An exposed phenylalanine on a strand of the target, an RsmD family RNA methyltransferase from Bacteroidota, marks the site where a 70-residue helical minibinder is modelled to sit.

Target sequence: MRIISGKYKSRRIQVPASLKARPTTDFAKEGLFNVLNNLVEWDDLTALDLFTGTGSIAFELISRGASYVVGVEKNPLHYRFICKTQELLGAKELFLIRTDVFKYLQHVTQPFDLIFADPPYDLPDLEKIPEIIIRKELVKEGGFFVMEHSVKHDFSQLPHFRECRHYGNVHFSIFAF

Starting binder: NKYKKGFEELKEEAKKWNLSPEQKEEAGILLADIWVASQVIAKAGEDNATKAQFELLEKYKKELKAVYAQ

The two are predicted to dock like this:
Amino acid sequence: MRIISGKYKSRRIQVPASLKARPTTDFAKEGLFNVLNNLVEWDDLTALDLFTGTGSIAFELISRGASYVVGVEKNPLHYRFICKTQELLGAKELFLIRTDVFKYLQHVTQPFDLIFADPPYDLPDLEKIPEIIIRKELVKEGGFFVMEHSVKHDFSQLPHFRECRHYGNVHFSIFAF
Amino acid sequence: NKYKKGFEELKEEAKKWNLSPEQKEEAGILLADIWVASQVIAKAGEDNATKAQFELLEKYKKELKAVYAQ
């Protein structure tokens, strides 16, 4: 994976082939962050990265100046890789939790300025993630939620929906609060 | 800074608790909440942090200790 901008700009981090990760393409990630850079104030930003995967989004947020990022990843191989990458980068702004995202969402009481979710496409109840985030008010006023999905999903009828951007088969539904 | 040090001490104390796997997951979630709240207060400085920020930190600490008390 490649860090596109900020303090880790142009860092390339080798993702072991043994990790079954579907990284967002560099093109899709750049497109998303061009949009977010116009919407988001990076200073003192608190962010939540649901389904942290390889840390591509979490470390990009930190590189661009997010102050505090909570990552949620239940897979032990991905969790360990993210911890090693955090140590390599010296990314003290990341707090990684090894738990199930739905379990985390049931217990969390802290709102965030920005929430990102990139669930596996075959995750049961994937469509419930935006509904839980909205119902529990997990996004601060003036904040955003971004849901990565395929063309098979359409969240445009949900409250707070702002727009959907797509880059090939990668879709980002953006909610504004 | 005493809030960052306070978080690290609480994290180390929680490791000594004989928690079930479910309790450990709950504690991890609450430790993340305490971590963010502590960092916000530390960055603002004690004299500039708000009453609401201190109350939020104390709320999360109480909830964490309640996990152990169960």

That phenylalanine, F95, meets binder F7 from helix 1 and L31, A32 and W35 from helix 2. The rest of helix 2 extends toward target K103 in one direction and target D44 in the other. All structures and outcomes here come from comparing computed models, and none is measured. Each step mutates the working design, the best binder so far, which is replaced only when a variant is predicted to beat it.

## Step 1

What do E to W at position 25 and V to M at position 40 mean for complex formation?

It is predicted to be strongly disfavoured. On helix 2, E25 hydrogen-bonds to target T99 and forms a salt bridge with target K103, while V40 has no lasting contact. Tryptophan cannot pair with that charge, but the variant has no reliable placement, so the cause is uncertain.

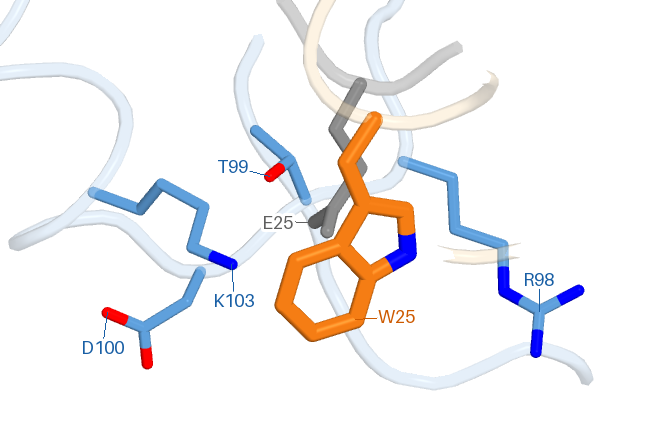
E to W at position 25, with the old side chain gray, the new one orange, and target R98, T99, D100 and K103 blue. Each close-up shows one of several predicted models, with close polar atoms joined by dashes; some don't hold up in repeat predictions, and the text doesn't count them.

## Step 2

How do W to K at position 35 and Q to S at position 39 alter recognition?

Predicted recognition worsens sharply, leaving no trustworthy complex. Both original helix 2 residues rest on target Y68, and W35 also covers target V69, E93 and F95. Lysine and serine probably suit this largely nonpolar patch poorly.

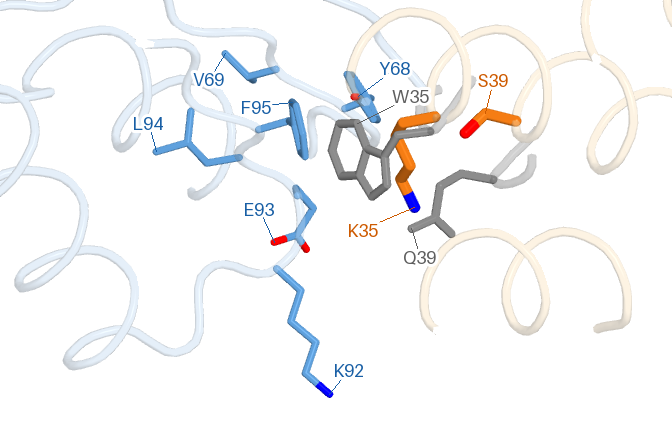
W to K at position 35 and Q to S at position 39, beside target Y68 and F95.

## Step 3

Is binding better after K to F at position 43 and K to D at position 59?

No, it is predicted to be far worse. Phenylalanine cannot keep the salt bridge from K43 to target D44, while K59, on helix 3, has no regular target partner. With the variant's placement uncertain, either mutation could be responsible.

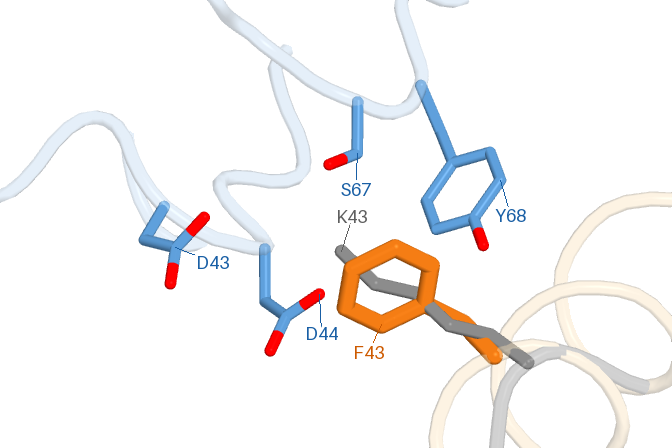
K to F at position 43, overlaid on the working design's pose near target D44 and Y68.

## Step 4

Is the binder improved by D to I at position 33 and W to A at position 35?

It appears not: predicted binding falls steeply, and no dependable arrangement emerges. D33 only grazes target V108 and Q110, so losing the large ring against target Y68 and F95 is the likelier cause.

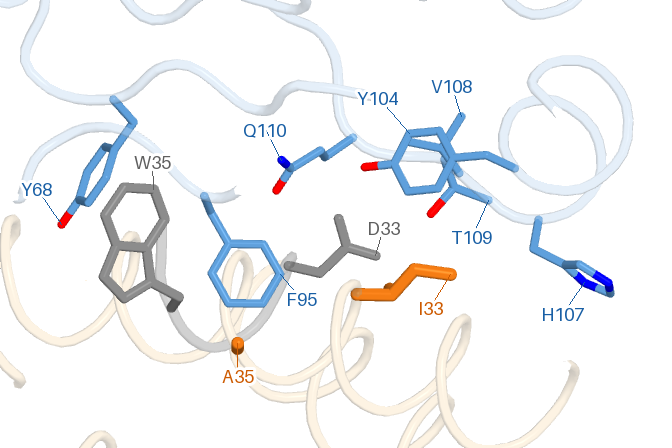
W to A at position 35 and D to I at position 33, with target Y68, F95, V108 and Q110.

## Step 5

If built, would a variant with E to K at position 25 and D to A at position 33 beat the working design?

Probably not; it is expected to fall far short. Lysine at position 25 might repel target K103, formerly the glutamate's partner, though the modelled complex is too uncertain to show this.

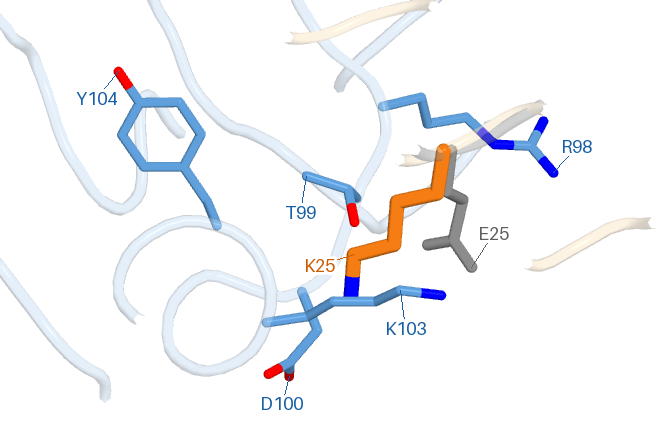
E to K at position 25, overlaid on the working design's pose near target T99 and K103.

## Step 6

Do F to D at position 7 and E to P at position 25 affect binding at all?

Not really; the pair is predicted to be about neutral. D7 leaves target F95, and P25 touches target K103 without the glutamate's polar bonds. New contacts may compensate: binder K11 bonds to the backbone of target K92, while binder A14 and W17 meet target F95 and R98, respectively.

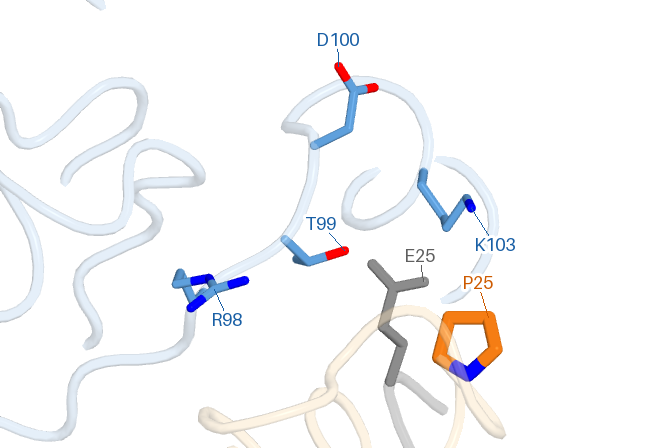
E to P at position 25, near target T99 and K103.

## Step 7

How does complex formation respond to Q to Y at position 39 and Y to H at position 60?

It is predicted to be essentially unaffected. Y39 keeps target Y68, adds target T46 and S67, and hydrogen-bonds to the backbone of target D44. Position 60, on helix 3, remains marginal. The added contacts bring no evident net benefit.

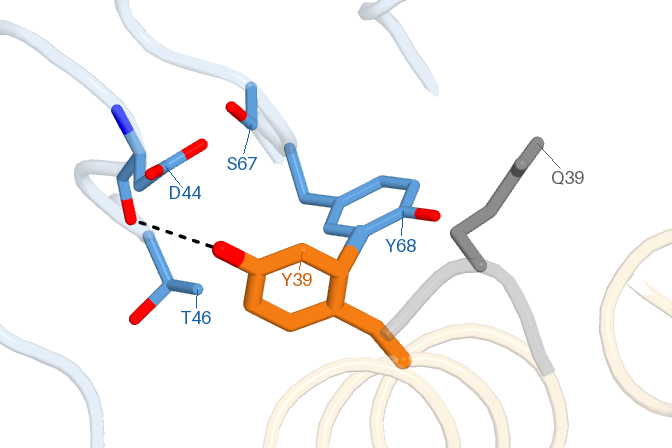
Q to Y at position 39, among target D44, T46, S67 and Y68.

## Step 8

How does recognition change with W to I at position 35 and Y to Q at position 60?

It worsens in the prediction. I35 retains target Y68 and F95 but loses V69 and E93, and binder I29 leaves target H107. New hydrogen bonds from binder Q60 and D33 to target T109 apparently cannot offset the reduced packing.

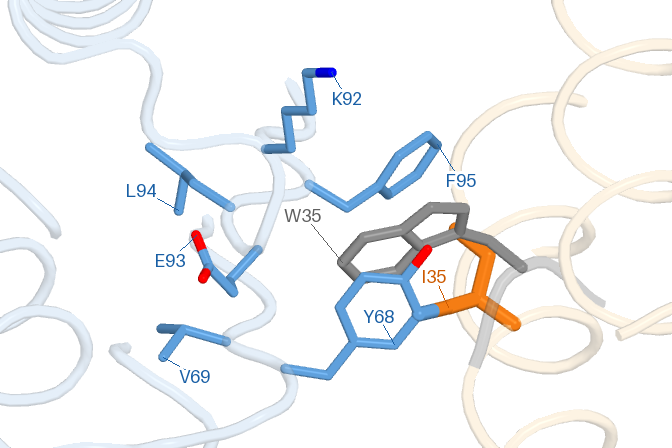
W to I at position 35, beside target Y68, V69, E93 and F95.

## Step 9

Is binding better after K to H at position 11?

Yes, predicted binding is far better. K11, on helix 1, has no consistent contact, whereas H11 lies against target F95. Its ring probably suits that aromatic surface better than a flexible, charged chain. H11 joins the working design.

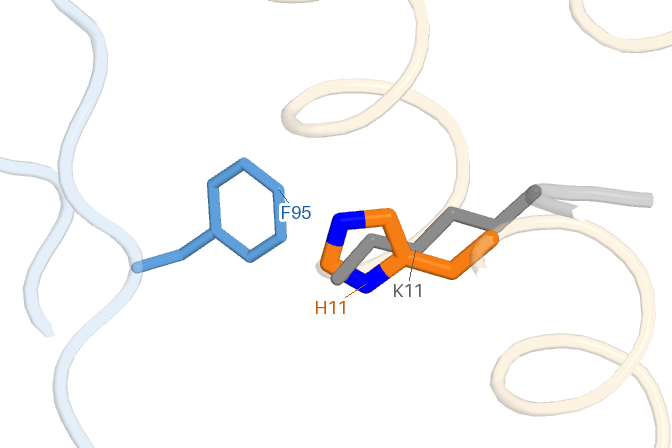
K to H at position 11, beside target F95.

## Step 10

Do W to F at position 35 and V to T at position 40 improve the binder?

It appears so: modelled binding strengthens. F35 keeps target Y68, V70 and F95 while giving up V69, E93 and L94, suggesting that a smaller ring suffices. T40, like valine, only brushes target Y68. Binder K43 gains a hydrogen bond to the backbone of target D44, and binder L56 leaves target Q110. Both mutations are kept.

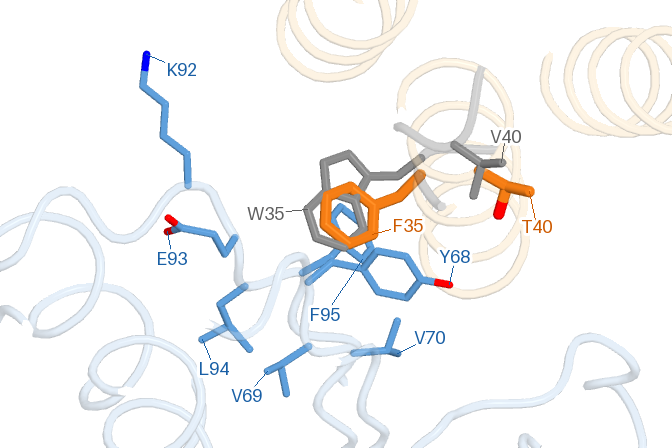
W to F at position 35 and V to T at position 40, with target Y68, V70 and F95.

## Step 11

Would a variant with H to L at position 11 and F to Y at position 35 outdo the working design?

Probably not; it is predicted to fall short. L11 still touches target F95. Y35 trades target V70 for a hydrogen bond to the backbone of target E93, and binder Y60 bonds to target T109. These contacts do not settle which mutation hurts.

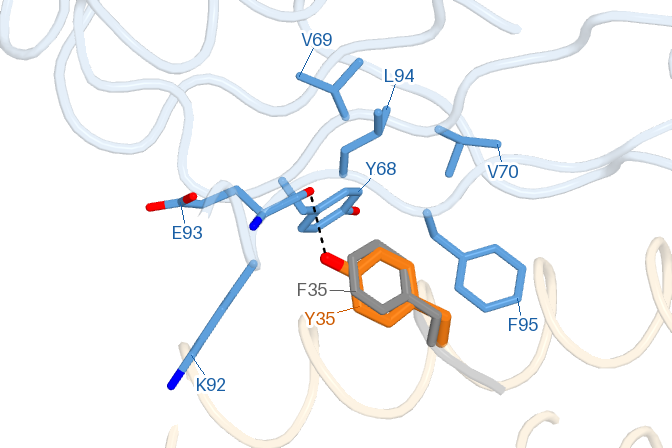
F to Y at position 35, near target V70, E93 and F95.

## Step 12

Do L to M at position 30 and F to Y at position 35 do anything to binding?

Yes, they are predicted to weaken it greatly. M30 loses a faint contact with target H107, which binder I29 also leaves. Y35 keeps the ring's packing and bonds to the backbone of target E93, while binder D33 gains target T109 and Q110. Looser packing around target H107 may explain the drop.

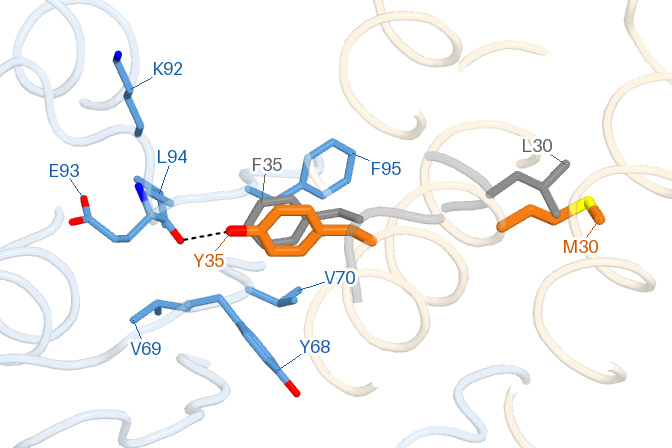
F to Y at position 35 and L to M at position 30, with target Y68, E93 and F95.

## Step 13

What happens to complex formation with D to L at position 33 and Q to N at position 39?

It is predicted to be favoured. L33 gives up a hydrogen bond to target H107 but nestles against both H107 and V108, plausibly a better nonpolar match. N39 stays on target Y68. Binder V36 and L56 gain target F112 and Q110, respectively, although binder K43 nears the like-charged target K140. Both mutations carry forward.

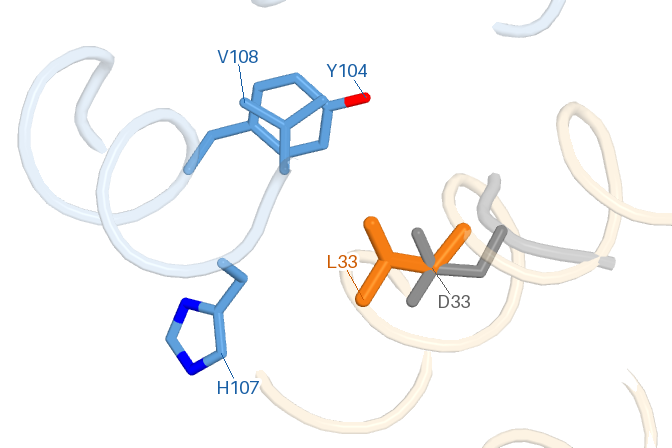
D to L at position 33, beside target Y104, H107 and V108.

## Step 14

How do G to A at position 6 and F to Y at position 35 affect recognition?

Predicted recognition is about unchanged, so neither is kept. Position 6, on helix 1, stays off the interface. Y35 preserves the ring's packing and bonds to the backbone of target E93, perhaps only repaying the cost of taking its hydroxyl out of water.

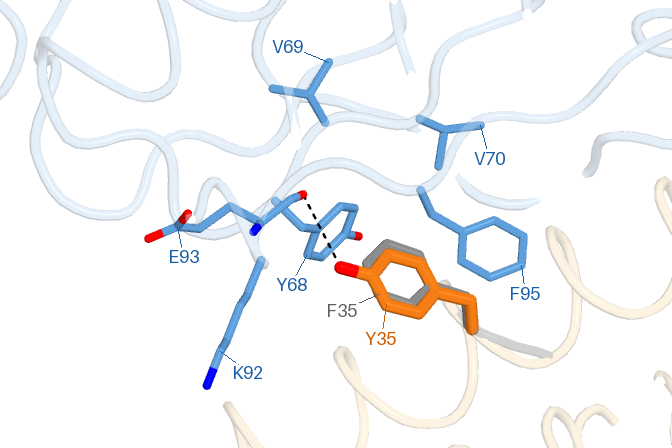
F to Y at position 35, among target Y68, V70, E93 and F95.

## Step 15

Is binding stronger after F to V at position 35 and N to D at position 39?

No, it is predicted to be weaker. D39 keeps target Y68, but V35 misses target V70, and binder F7, H11 and L31 all leave target F95. Binder A32 reaches target V70 and binder T40 bonds to target Q110, apparently without making up the loss.

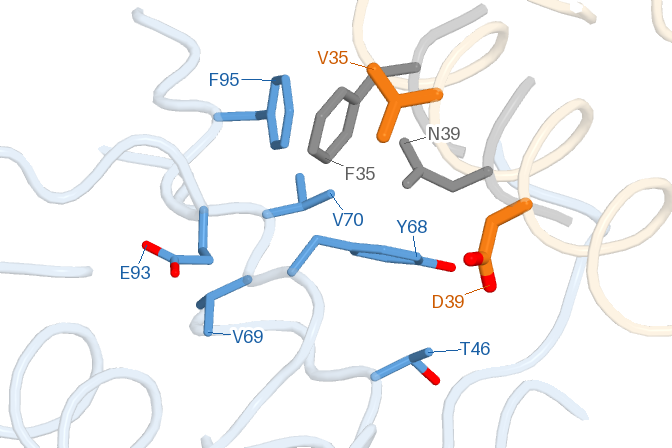
F to V at position 35 and N to D at position 39, near target Y68, V70 and F95.

## Step 16

Is the binder improved by I to A at position 29 and F to Y at position 35?

It appears not; computed binding is much worse. I29, on helix 2, spans target T99, K103 and H107, whereas alanine merely skims target I97 and Y104. Y35 retains the ring's packing and is tolerated in step 14, which points to the missing isoleucine.

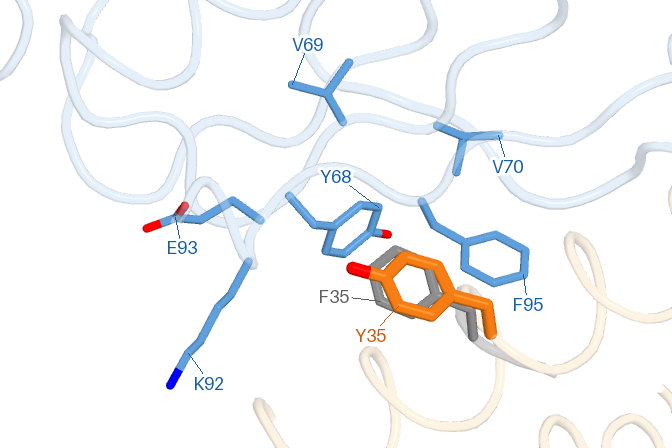
F to Y at position 35, beside target Y68, V70 and F95.

## Step 17

If made, would a variant with L to S at position 33 and F to V at position 35 beat the working design?

Probably not; it is expected to bind far less well. S33 loses target H107 and V108, and V35 cedes target V70 to binder A32. Binder F7 and H11 leave target F95, and binder I29 leaves target K103. Shrinking both side chains probably loosens the wider interface.

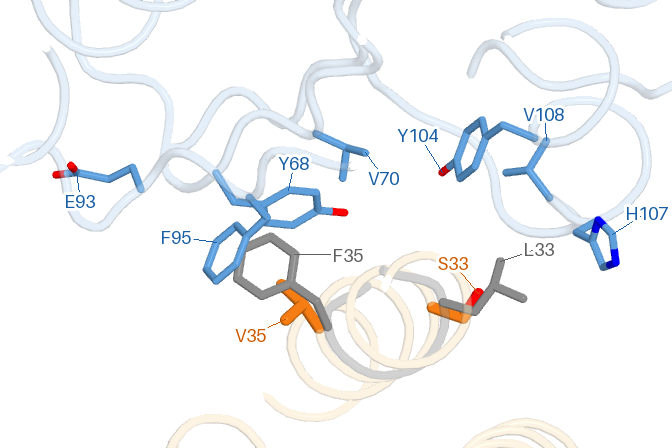
F to V at position 35 and L to S at position 33, with target V70, F95, H107 and V108.

## The resulting design

The best design comes from step 13 and is predicted to bind far better than the start. It carries H11, L33, F35, N39 and T40.

Final sequence: NKYKKGFEELHEEAKKWNLSPEQKEEAGILLALIFVASNTIAKAGEDNATKAQFELLEKYKKELKAVYAQ

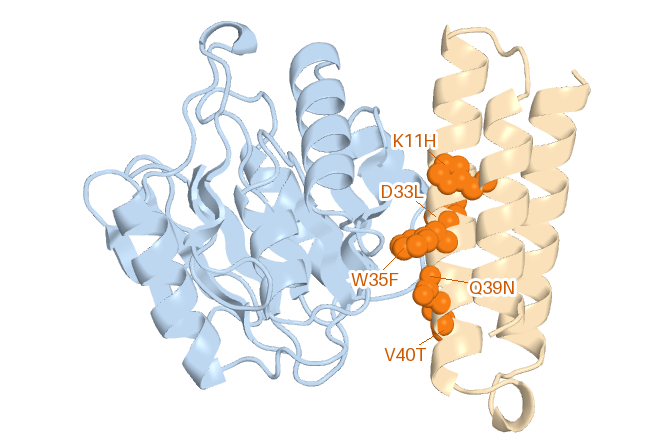
The final complex, with the target pale blue, the binder pale orange and the changed side chains as orange spheres.

The predictions favour surrounding target F95 with binder F7, H11, L31, A32 and F35, with histidine at position 11 the only gain traced to a single mutation. Position 35 does best with an aromatic ring across target Y68, V70 and F95, and tyrosine shows no advantage over phenylalanine. Near target H107, the models prefer sizeable nonpolar side chains, as in binder I29 and L33.

At the edges, binder E25 and K43 offer polar partners to target K103 and D44, although the E25 salt bridge is dispensable in one variant, and position 39 accepts several side chains. Paired mutations leave individual blame uncertain, but the predictions discourage non-aromatic residues at position 35, small ones at 29 and 33, and tryptophan or lysine at 25, as well as trading away packing for extra hydrogen bonds.